Designing a minibinder against a Pseudonocardia STAS domain-containing protein

The target was a STAS domain-containing protein from Pseudonocardia.

Target sequence: MDPSIVPLHTVRVGDPDADDVVVCEVRGEIDVSNVGELHAGLAEAFARGRAVVVDLSRVHFFASAGIRALFDACADHSPDRPMAVVTGPGVRTILRICGLASVAPCLSDREAAARACGDALSGRRS

Starting minibinder: SLIRFFYREAKLFSAKDLEGLEKLSPQDIAFVAFTLVQDRPGEREEVREVLEKLAKKRDSELLKELLEYI

Here is the predicted structure of the unmutated complex.
């Protein structure tokens, strides 16, 4: 391992809430060296619930590989299984510039993101 | 989507190739440029130079904002 590289990250997948929304919480830094764990976490989250909130509020570095993983998850699951993203200041700008908002709601907190997922699920049932 | 297509093809691109993409949407151009800066750090300055030309040519505030970010 290159001693100048210290990957600090976690990907945690929660249990479905009452609306079958699962939170996939990401912390730290995501780049090409660890994006496989993000892919796996997203797949697990969509396997557990009908909709997924990807919480990036604790992420302070998010490389293009991570952005690609989010686009892939949307393409693979939406609109049948909605995805919403929680953004913090570290990643909000680049996600907007790269157009993530065109495929998934990007919101500032988990409650708003979960509500967007629940609304999307309710609208589809109606 | 076009973003998913450029994800698959972006690793074939270099800074020189970015100029040939001037007809794409600013968001697609931005994604490719950001990918190049990340994947090819030695080409960062060349990517910035091409992006400056594209931002001016397209009169694109989004591309100008990306320049300030990178």
């Amino acid at each position: 391992m290159d001693p100048s590289i210290v990957p600090l990250h976690t990907v945690r997948v929660g249990d479905p809430d009452a609306d079958d929304v699962v939170v996939c919480e990401v912390r730290g830094e995501i780049d090409v060296s660890n994006v496989g764990e993000l892919h796996a976490g997203l797949a697990e989250a969509f396997a557990r619930g009908r909709a997924v909130v990807v919480d990036l509020s604790r992420v302070h570095f998010f490389a293009s590989a991570g952005i690609r993983a989010l686009f892939d998850a949307c393409a693979d699951h939406s609109p049948d299984r909605p995805m919403a993203v929680v953004t913090g200041p570290g990643v909000r700008t680049i996600l907007r510039i790269c157009g993530l908002a065109s495929v998934a709601p990007c919101l500032s907190d988990r409650e708003a993101a979960a509500r967007a997922c629940g609304d999307a699920l309710s609208g589809r049932r109606s | 989507s076009l973003i998913r297509f450029f994800y698959r093809e972006a690793k074939l691109f270099s800074a020189k190739d970015l100029e040939g993409l001037e007809k794409l949407s600013p968001q697609d151009i931005a994604f490719v440029a950001f990918t190049l800066v990340q994947d090819r750090p030695g080409e960062r300055e060349e990517v910035r130079e091409v992006l400056e030309k594209l931002a001016k040519k397209r009169d694109s505030e989004l591309l100008k904002e990306l320049l300030e970010y990178i």

Every structure and binding outcome below came from computational prediction, and none was measured.

Variant 1. The binder mutations A30W and F34Y were predicted to destabilize the complex greatly relative to the starting design, which remained the reference (the best design so far). In helix 3, Ala30 had just grazed the target's Ile97, while Phe34 lay against the target's Ala63, Ser64, Ile67 and Ile94. The variant could not be placed reliably. Tryptophan may have been too bulky for alanine's space, but the two mutations could not be separated here.

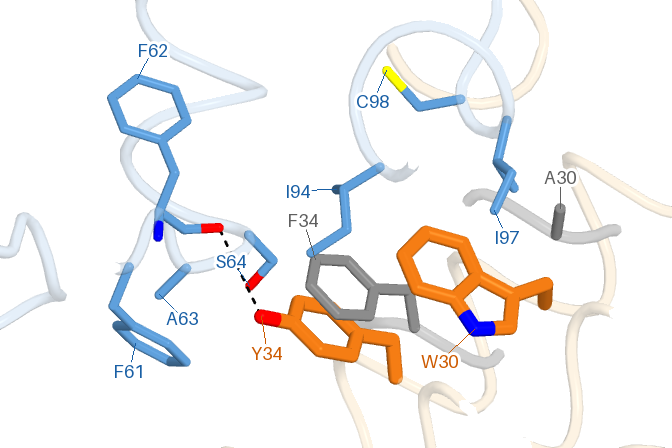
F34Y and A30W near the target's Phe62, Ile94 and Ile97, with old side chains in gray, new ones in orange and target residues in blue. Throughout, dashed lines are the polar contacts of just the one model drawn; only those that persist from model to model count as bonds in the text.

Variant 2. With F34Q and D39N, a large destabilization was predicted, and the reference stayed. No dependable binding mode emerged. Glutamine replaced the binder's Phe34 ring with a polar amide, probably a poor match for the target's isoleucines. The binder's Asp39 had only brushed the target's Arg68, although losing its negative charge may also have mattered.

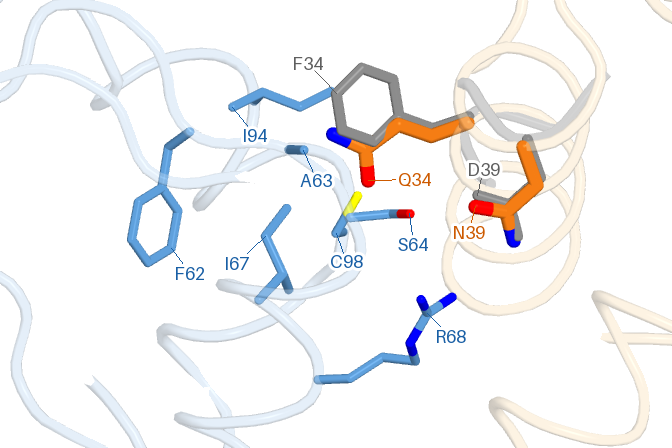
F34Q and D39N, laid onto the earlier design's pose, near the target's Ile67, Arg68 and Ile94.

Variant 3. I3T and L62F were predicted to destabilize the complex and were dropped. In binder helix 1, threonine kept isoleucine's contact with the target's Phe71. In helix 5, Leu62 had rested on the target's Ile97, whereas phenylalanine only skimmed that residue and Arg96, suggesting a poorer fit. The binder's Gln27 gained a hydrogen bond to the Arg96 backbone, but its Arg4 lost a salt bridge to the target's Asp72.

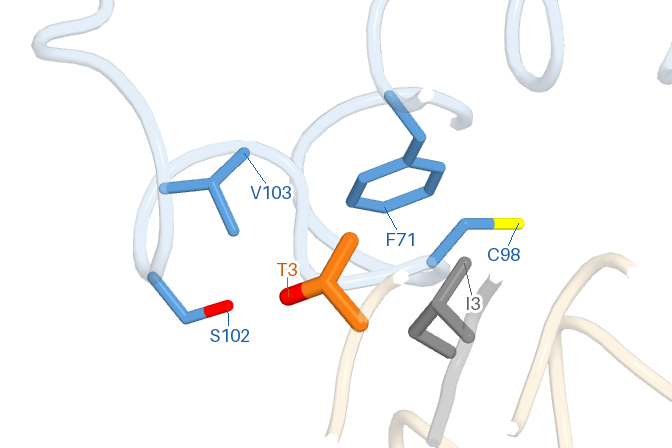
I3T beside the target's Phe71, Cys98 and Val103.

Variant 4. Y7F and Q27M left the predicted stability about the same, so the reference was retained. Without its hydroxyl, the ring at binder position 7 made lighter contact with the target's Arg68. At position 27, in helix 3, methionine sat against the target's Gly99 as glutamine had. Neither original polar group appeared essential.

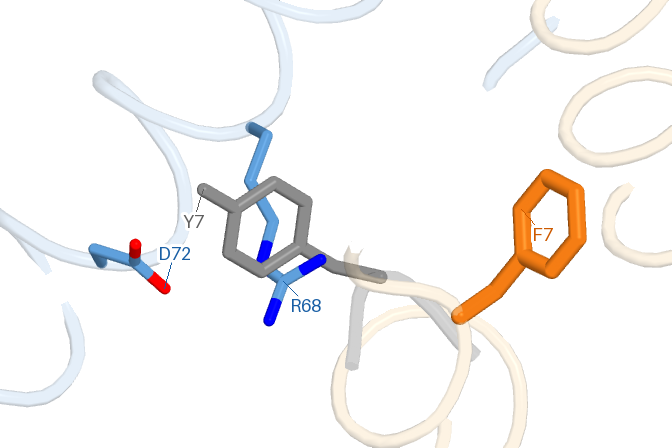
Y7F beside the target's Arg68 and Asp72.

Variant 5. Combining Y7F with F34M was predicted to destabilize the complex severely, and the pair was discarded. The binder had no trustworthy placement. Since Y7F had been tolerated in variant 4, suspicion fell on F34M. Methionine is hydrophobic, but its flexible chain probably could not reproduce a ring's broad contact with the target's Ala63, Ser64, Ile67 and Ile94.

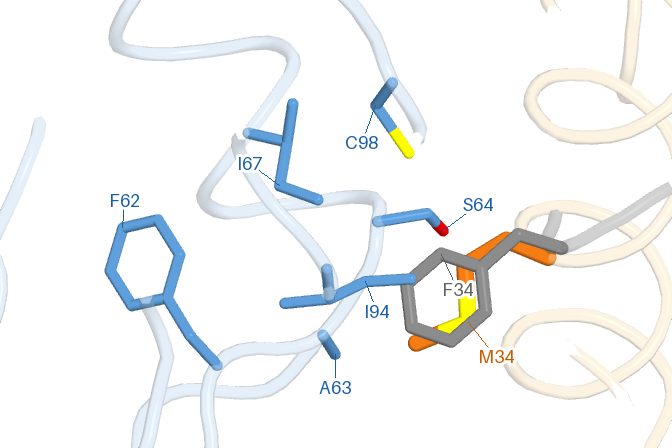
F34M among the target's Ala63, Ser64, Ile67 and Ile94.

Variant 6. Y7V and Q27H were predicted to stabilize the complex, and this variant became the reference. Valine preserved the contact with the target's Arg68. Where the binder's Gln27 had simply rested on the target's Gly99, His27 hydrogen bonded to the backbone of Arg96, Ile97 and Gly99 and also lay against Cys98. The binder's Ala30 settled onto Ile97. Backbone groups at the end of a helix often need hydrogen-bond partners, which made histidine a plausible contributor, though it was not tested alone.

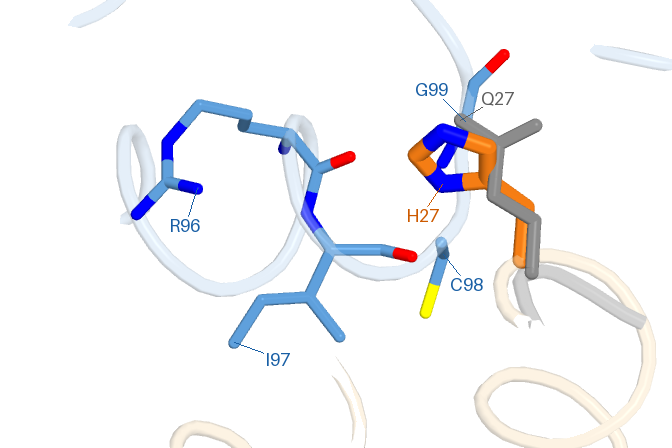
Q27H beside the target's Arg96, Ile97, Cys98 and Gly99.

Variant 7. For F34M with E65L, the prediction was a strongly destabilized complex, so the reference held. Again no credible pose was found. Besides removing the binder's Phe34 ring, the pair removed the charge of Glu65 in helix 5, which had formed a salt bridge with the target's Arg96 and leaned on Ile97. F34M had already accompanied one such loss, so the cost of E65L remained unknown.

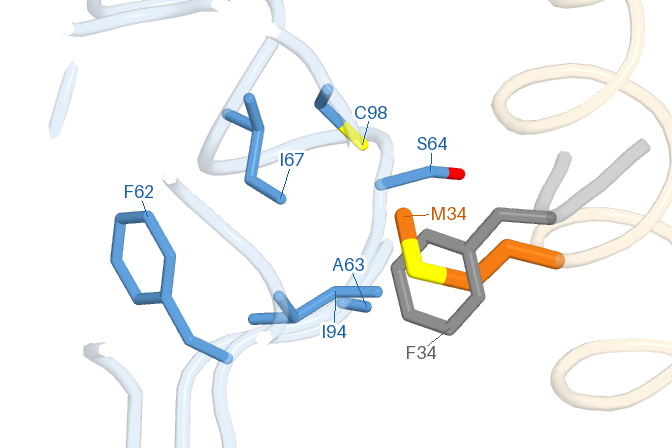
F34M near the target's Phe62, Ile67, Ile94 and Cys98.

Variant 8. A10P and F34Y were predicted to stabilize the complex, and both were carried forward. In a binder loop, Pro10 reached the target's Arg68, where alanine had made no lasting contact. Tyr34 kept the phenylalanine's contacts, added the target's Cys98 and hydrogen bonded to the backbone of its Phe62. Tyrosine thus seemed to offer both a ring for the hydrophobic surface and a hydroxyl for its edge. Meanwhile, the binder's His27 lost contact with Cys98, and its Gln38 lost a hydrogen bond to the target's Ser64. In hindsight, A30W was the likelier problem in variant 1, although the background differed.

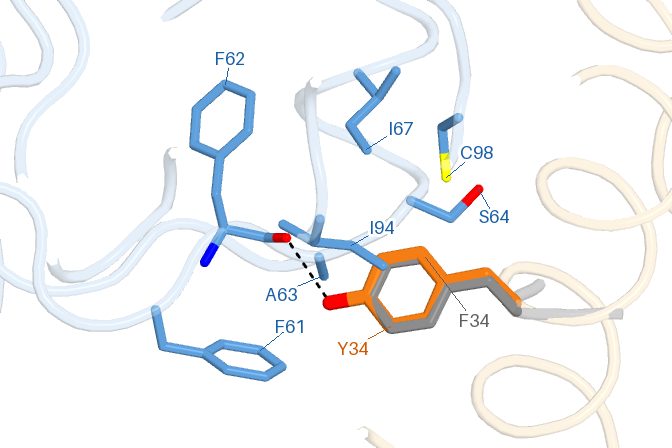
F34Y among the target's Phe62, Ala63, Ile67, Ile94 and Cys98.

Variant 9. F31Y and Q38K, both in helix 3, were predicted to destabilize the complex sharply and were not kept. The variant's position on the target was uncertain. The binder's Phe31 had nestled among the target's Ile67, Arg68, Phe71 and Cys98, where an added hydroxyl might have lacked room or a partner. The binder's Gln38 had touched the target's Ala63 and hydrogen bonded to the Ser64 backbone, an arrangement lysine might not have maintained. Either mutation could have been responsible.

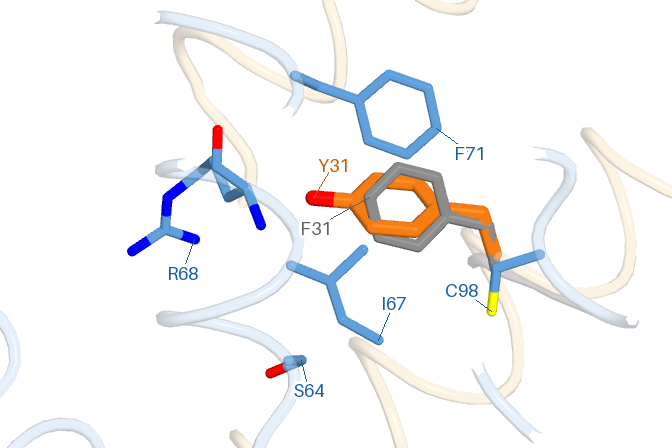
F31Y among the target's Ile67, Arg68, Phe71 and Cys98.

Variant 10. Q38A with L66M was predicted to destabilize the complex, leaving the reference in place. Alanine, short and unable to hydrogen bond through its side chain, made only faint contact with the target's Ser64, and the binder's Thr35 lost its hydrogen bond to that serine too. In helix 5, Met66 kept leucine's contact with the target's Ile97 and added Ile94. The lost polar contacts were therefore the more evident explanation.

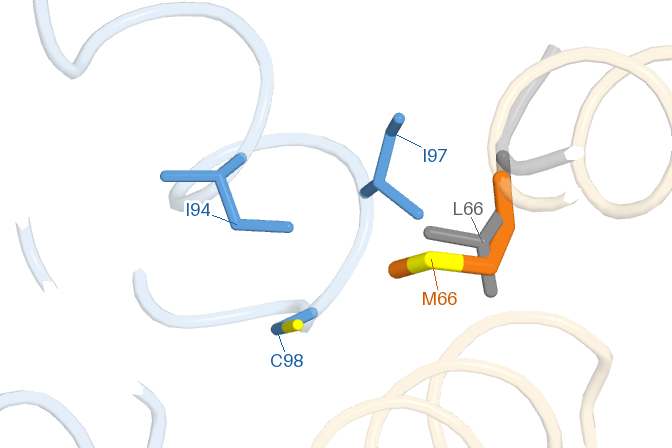
L66M beside the target's Ile94, Ile97 and Cys98.

Variant 11. A large destabilization was predicted for F31K and D39H, and neither was adopted. The binder's Lys31 still reached the target's Phe71 and Cys98 but no longer Ile67 or Arg68. His39 lost the salt bridge that Asp39 had by now formed with Arg68. Other contacts shifted both ways: the binder's Arg4 regained the target's Asp72, for example, while its Thr35 slipped off Ser64. Placing a positive charge near an arginine while removing a negative one was probably unfavorable, as was losing the ring.

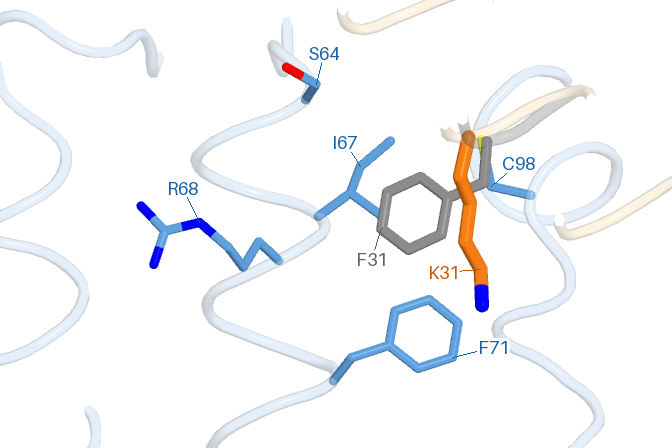
F31K near the target's Ile67, Arg68, Phe71 and Cys98.

Variant 12. P10R and Y34D were predicted to destabilize the complex greatly, and the reference was unchanged. No convincing pose was obtained. Arginine put a positive charge where the binder's Pro10 had met the target's Arg68. Aspartate put a short, charged group where the binder's Tyr34 had covered the target's Ile67 and Ile94. The result matched the earlier losses seen whenever position 34 lacked a ring, though P10R may have contributed.

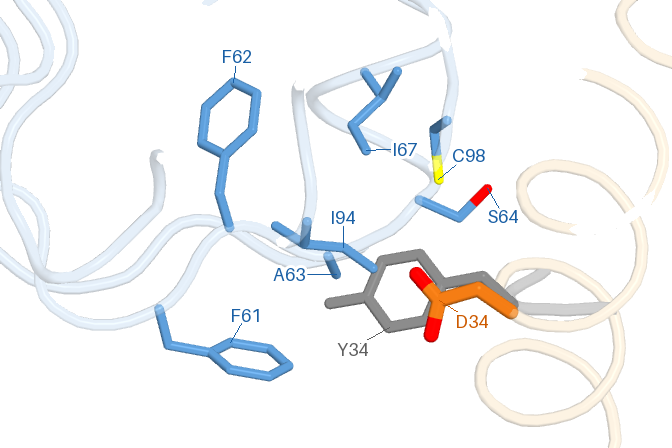
Y34D, laid onto the earlier design's pose, near the target's Phe62, Ile67 and Ile94.

Variant 13. V7Y and R8K made essentially no difference to predicted stability and were not carried forward. The binder's Tyr7 made a backbone hydrogen bond with the target's Arg68 in place of valine's packing, and neither residue at position 8 engaged the target consistently. Gains and losses elsewhere may have offset each other. That tyrosine could return at no clear cost suggested that Q27H had been the more useful mutation in variant 6.

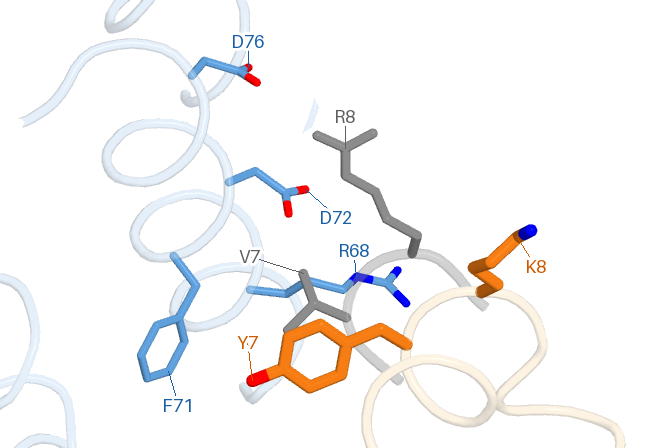
V7Y and R8K near the target's Arg68, Phe71, Asp72 and Asp76.

Variant 14. With V7K and E65F, the complex was predicted to be greatly destabilized, so both were set aside. The binder's Lys7 made a backbone hydrogen bond with the target's Arg68 and touched Phe71, which the binder's Phe31 no longer contacted. Phe65 lost glutamate's salt bridge to the target's Arg96 and hardly reached Ile97. The missing salt bridge was a plausible cause, but so was a new positive charge near Arg68.

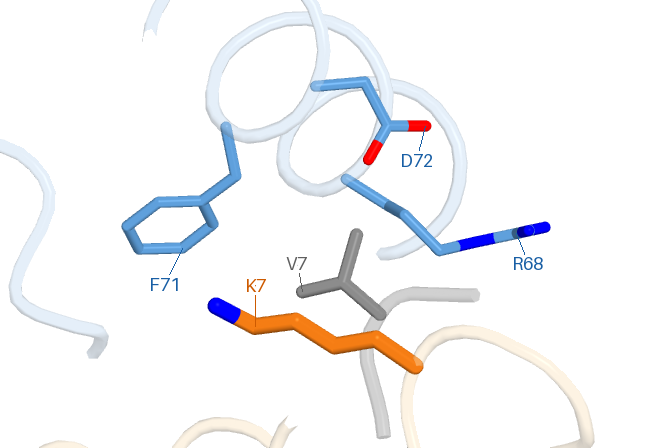
V7K near the target's Arg68, Phe71 and Asp72.

Variant 15. R4Q and L62I were predicted to stabilize the complex, giving a new reference. The binder's Gln4, like the arginine just before it, only grazed the target's Ala75. Ile62 rested on the target's Ile97 as leucine had, and the binder's Tyr69 lost contact with the target's Thr93. These contacts did not explain the improvement.

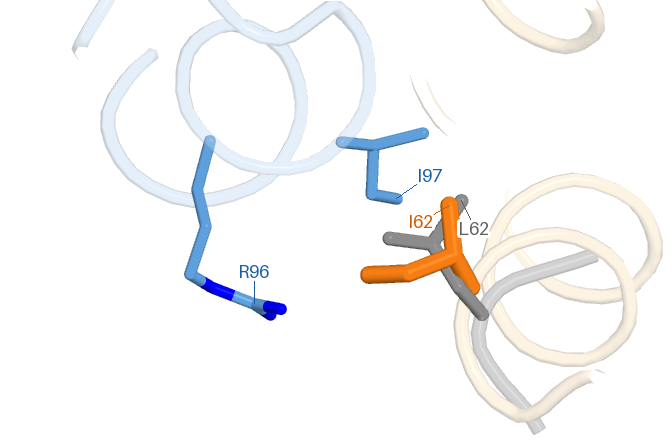
L62I beside the target's Arg96 and Ile97.

Variant 16. R8N and Q38W were predicted to destabilize the complex markedly and were rejected. In the current reference, the binder's Arg8 formed salt bridges with the target's Asp72 and Asp76, whereas the shorter, neutral asparagine scarcely reached Asp72. Trp38 lay against the target's Phe61 and Ala63 but lost glutamine's hydrogen bond to the Ser64 backbone. The added packing, including the binder's Tyr69 returning to Thr93, apparently did not make up for the lost polar interactions.

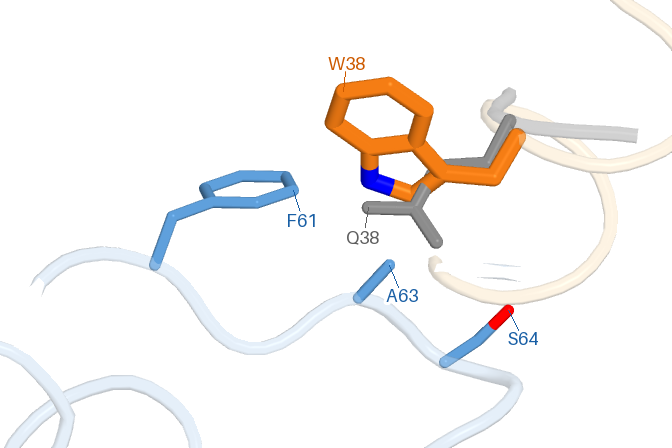
Q38W beside the target's Phe61, Ala63 and Ser64.

Variant 15 was the best design overall. It carried R4Q, Y7V, A10P, Q27H, F34Y and L62I, had a confidently modelled interface, and was predicted to form a far more stable complex than the starting design.

Final minibinder: SLIQFFVREPKLFSAKDLEGLEKLSPHDIAFVAYTLVQDRPGEREEVREVLEKLAKKRDSEILKELLEYI

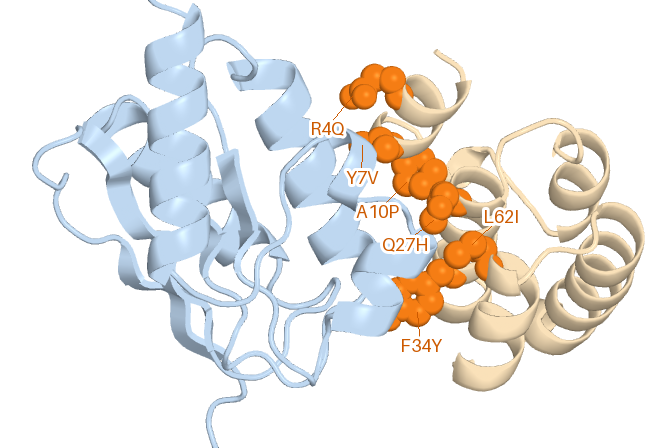
The whole final complex, with the target in pale blue, the binder in pale orange and side chains that differ from the start as orange spheres.

Because mutations came in pairs, the preferences of single positions were inferences. The predictions favored an interface centered on binder helix 3, with phenylalanine at 31 against the target's Ile67, Arg68, Phe71 and Cys98, and an aromatic ring at 34 over Ile67 and Ile94, preferably a tyrosine reaching the Phe62 backbone. Around these, they favored hydrogen-bonding side chains: the binder's His27 for the target's Arg96 and Ile97 backbone, and its Thr35 and Gln38 for Ser64.

They also favored complementary charges, with the binder's Asp39 facing the target's Arg68, Glu65 facing Arg96, and Arg8 facing Asp72 and Asp76. Aliphatic side chains at binder positions 30, 62 and 66 suited the target's Ile97, and the binder's Pro10 suited Arg68, while position 7 accepted valine or an aromatic ring. The predictions disfavored variants that removed the ring at 34, replaced Phe31 or Gln38, put large aromatics at 30 or 62, broke the salt bridges, or brought positive charge close to the target's Arg68.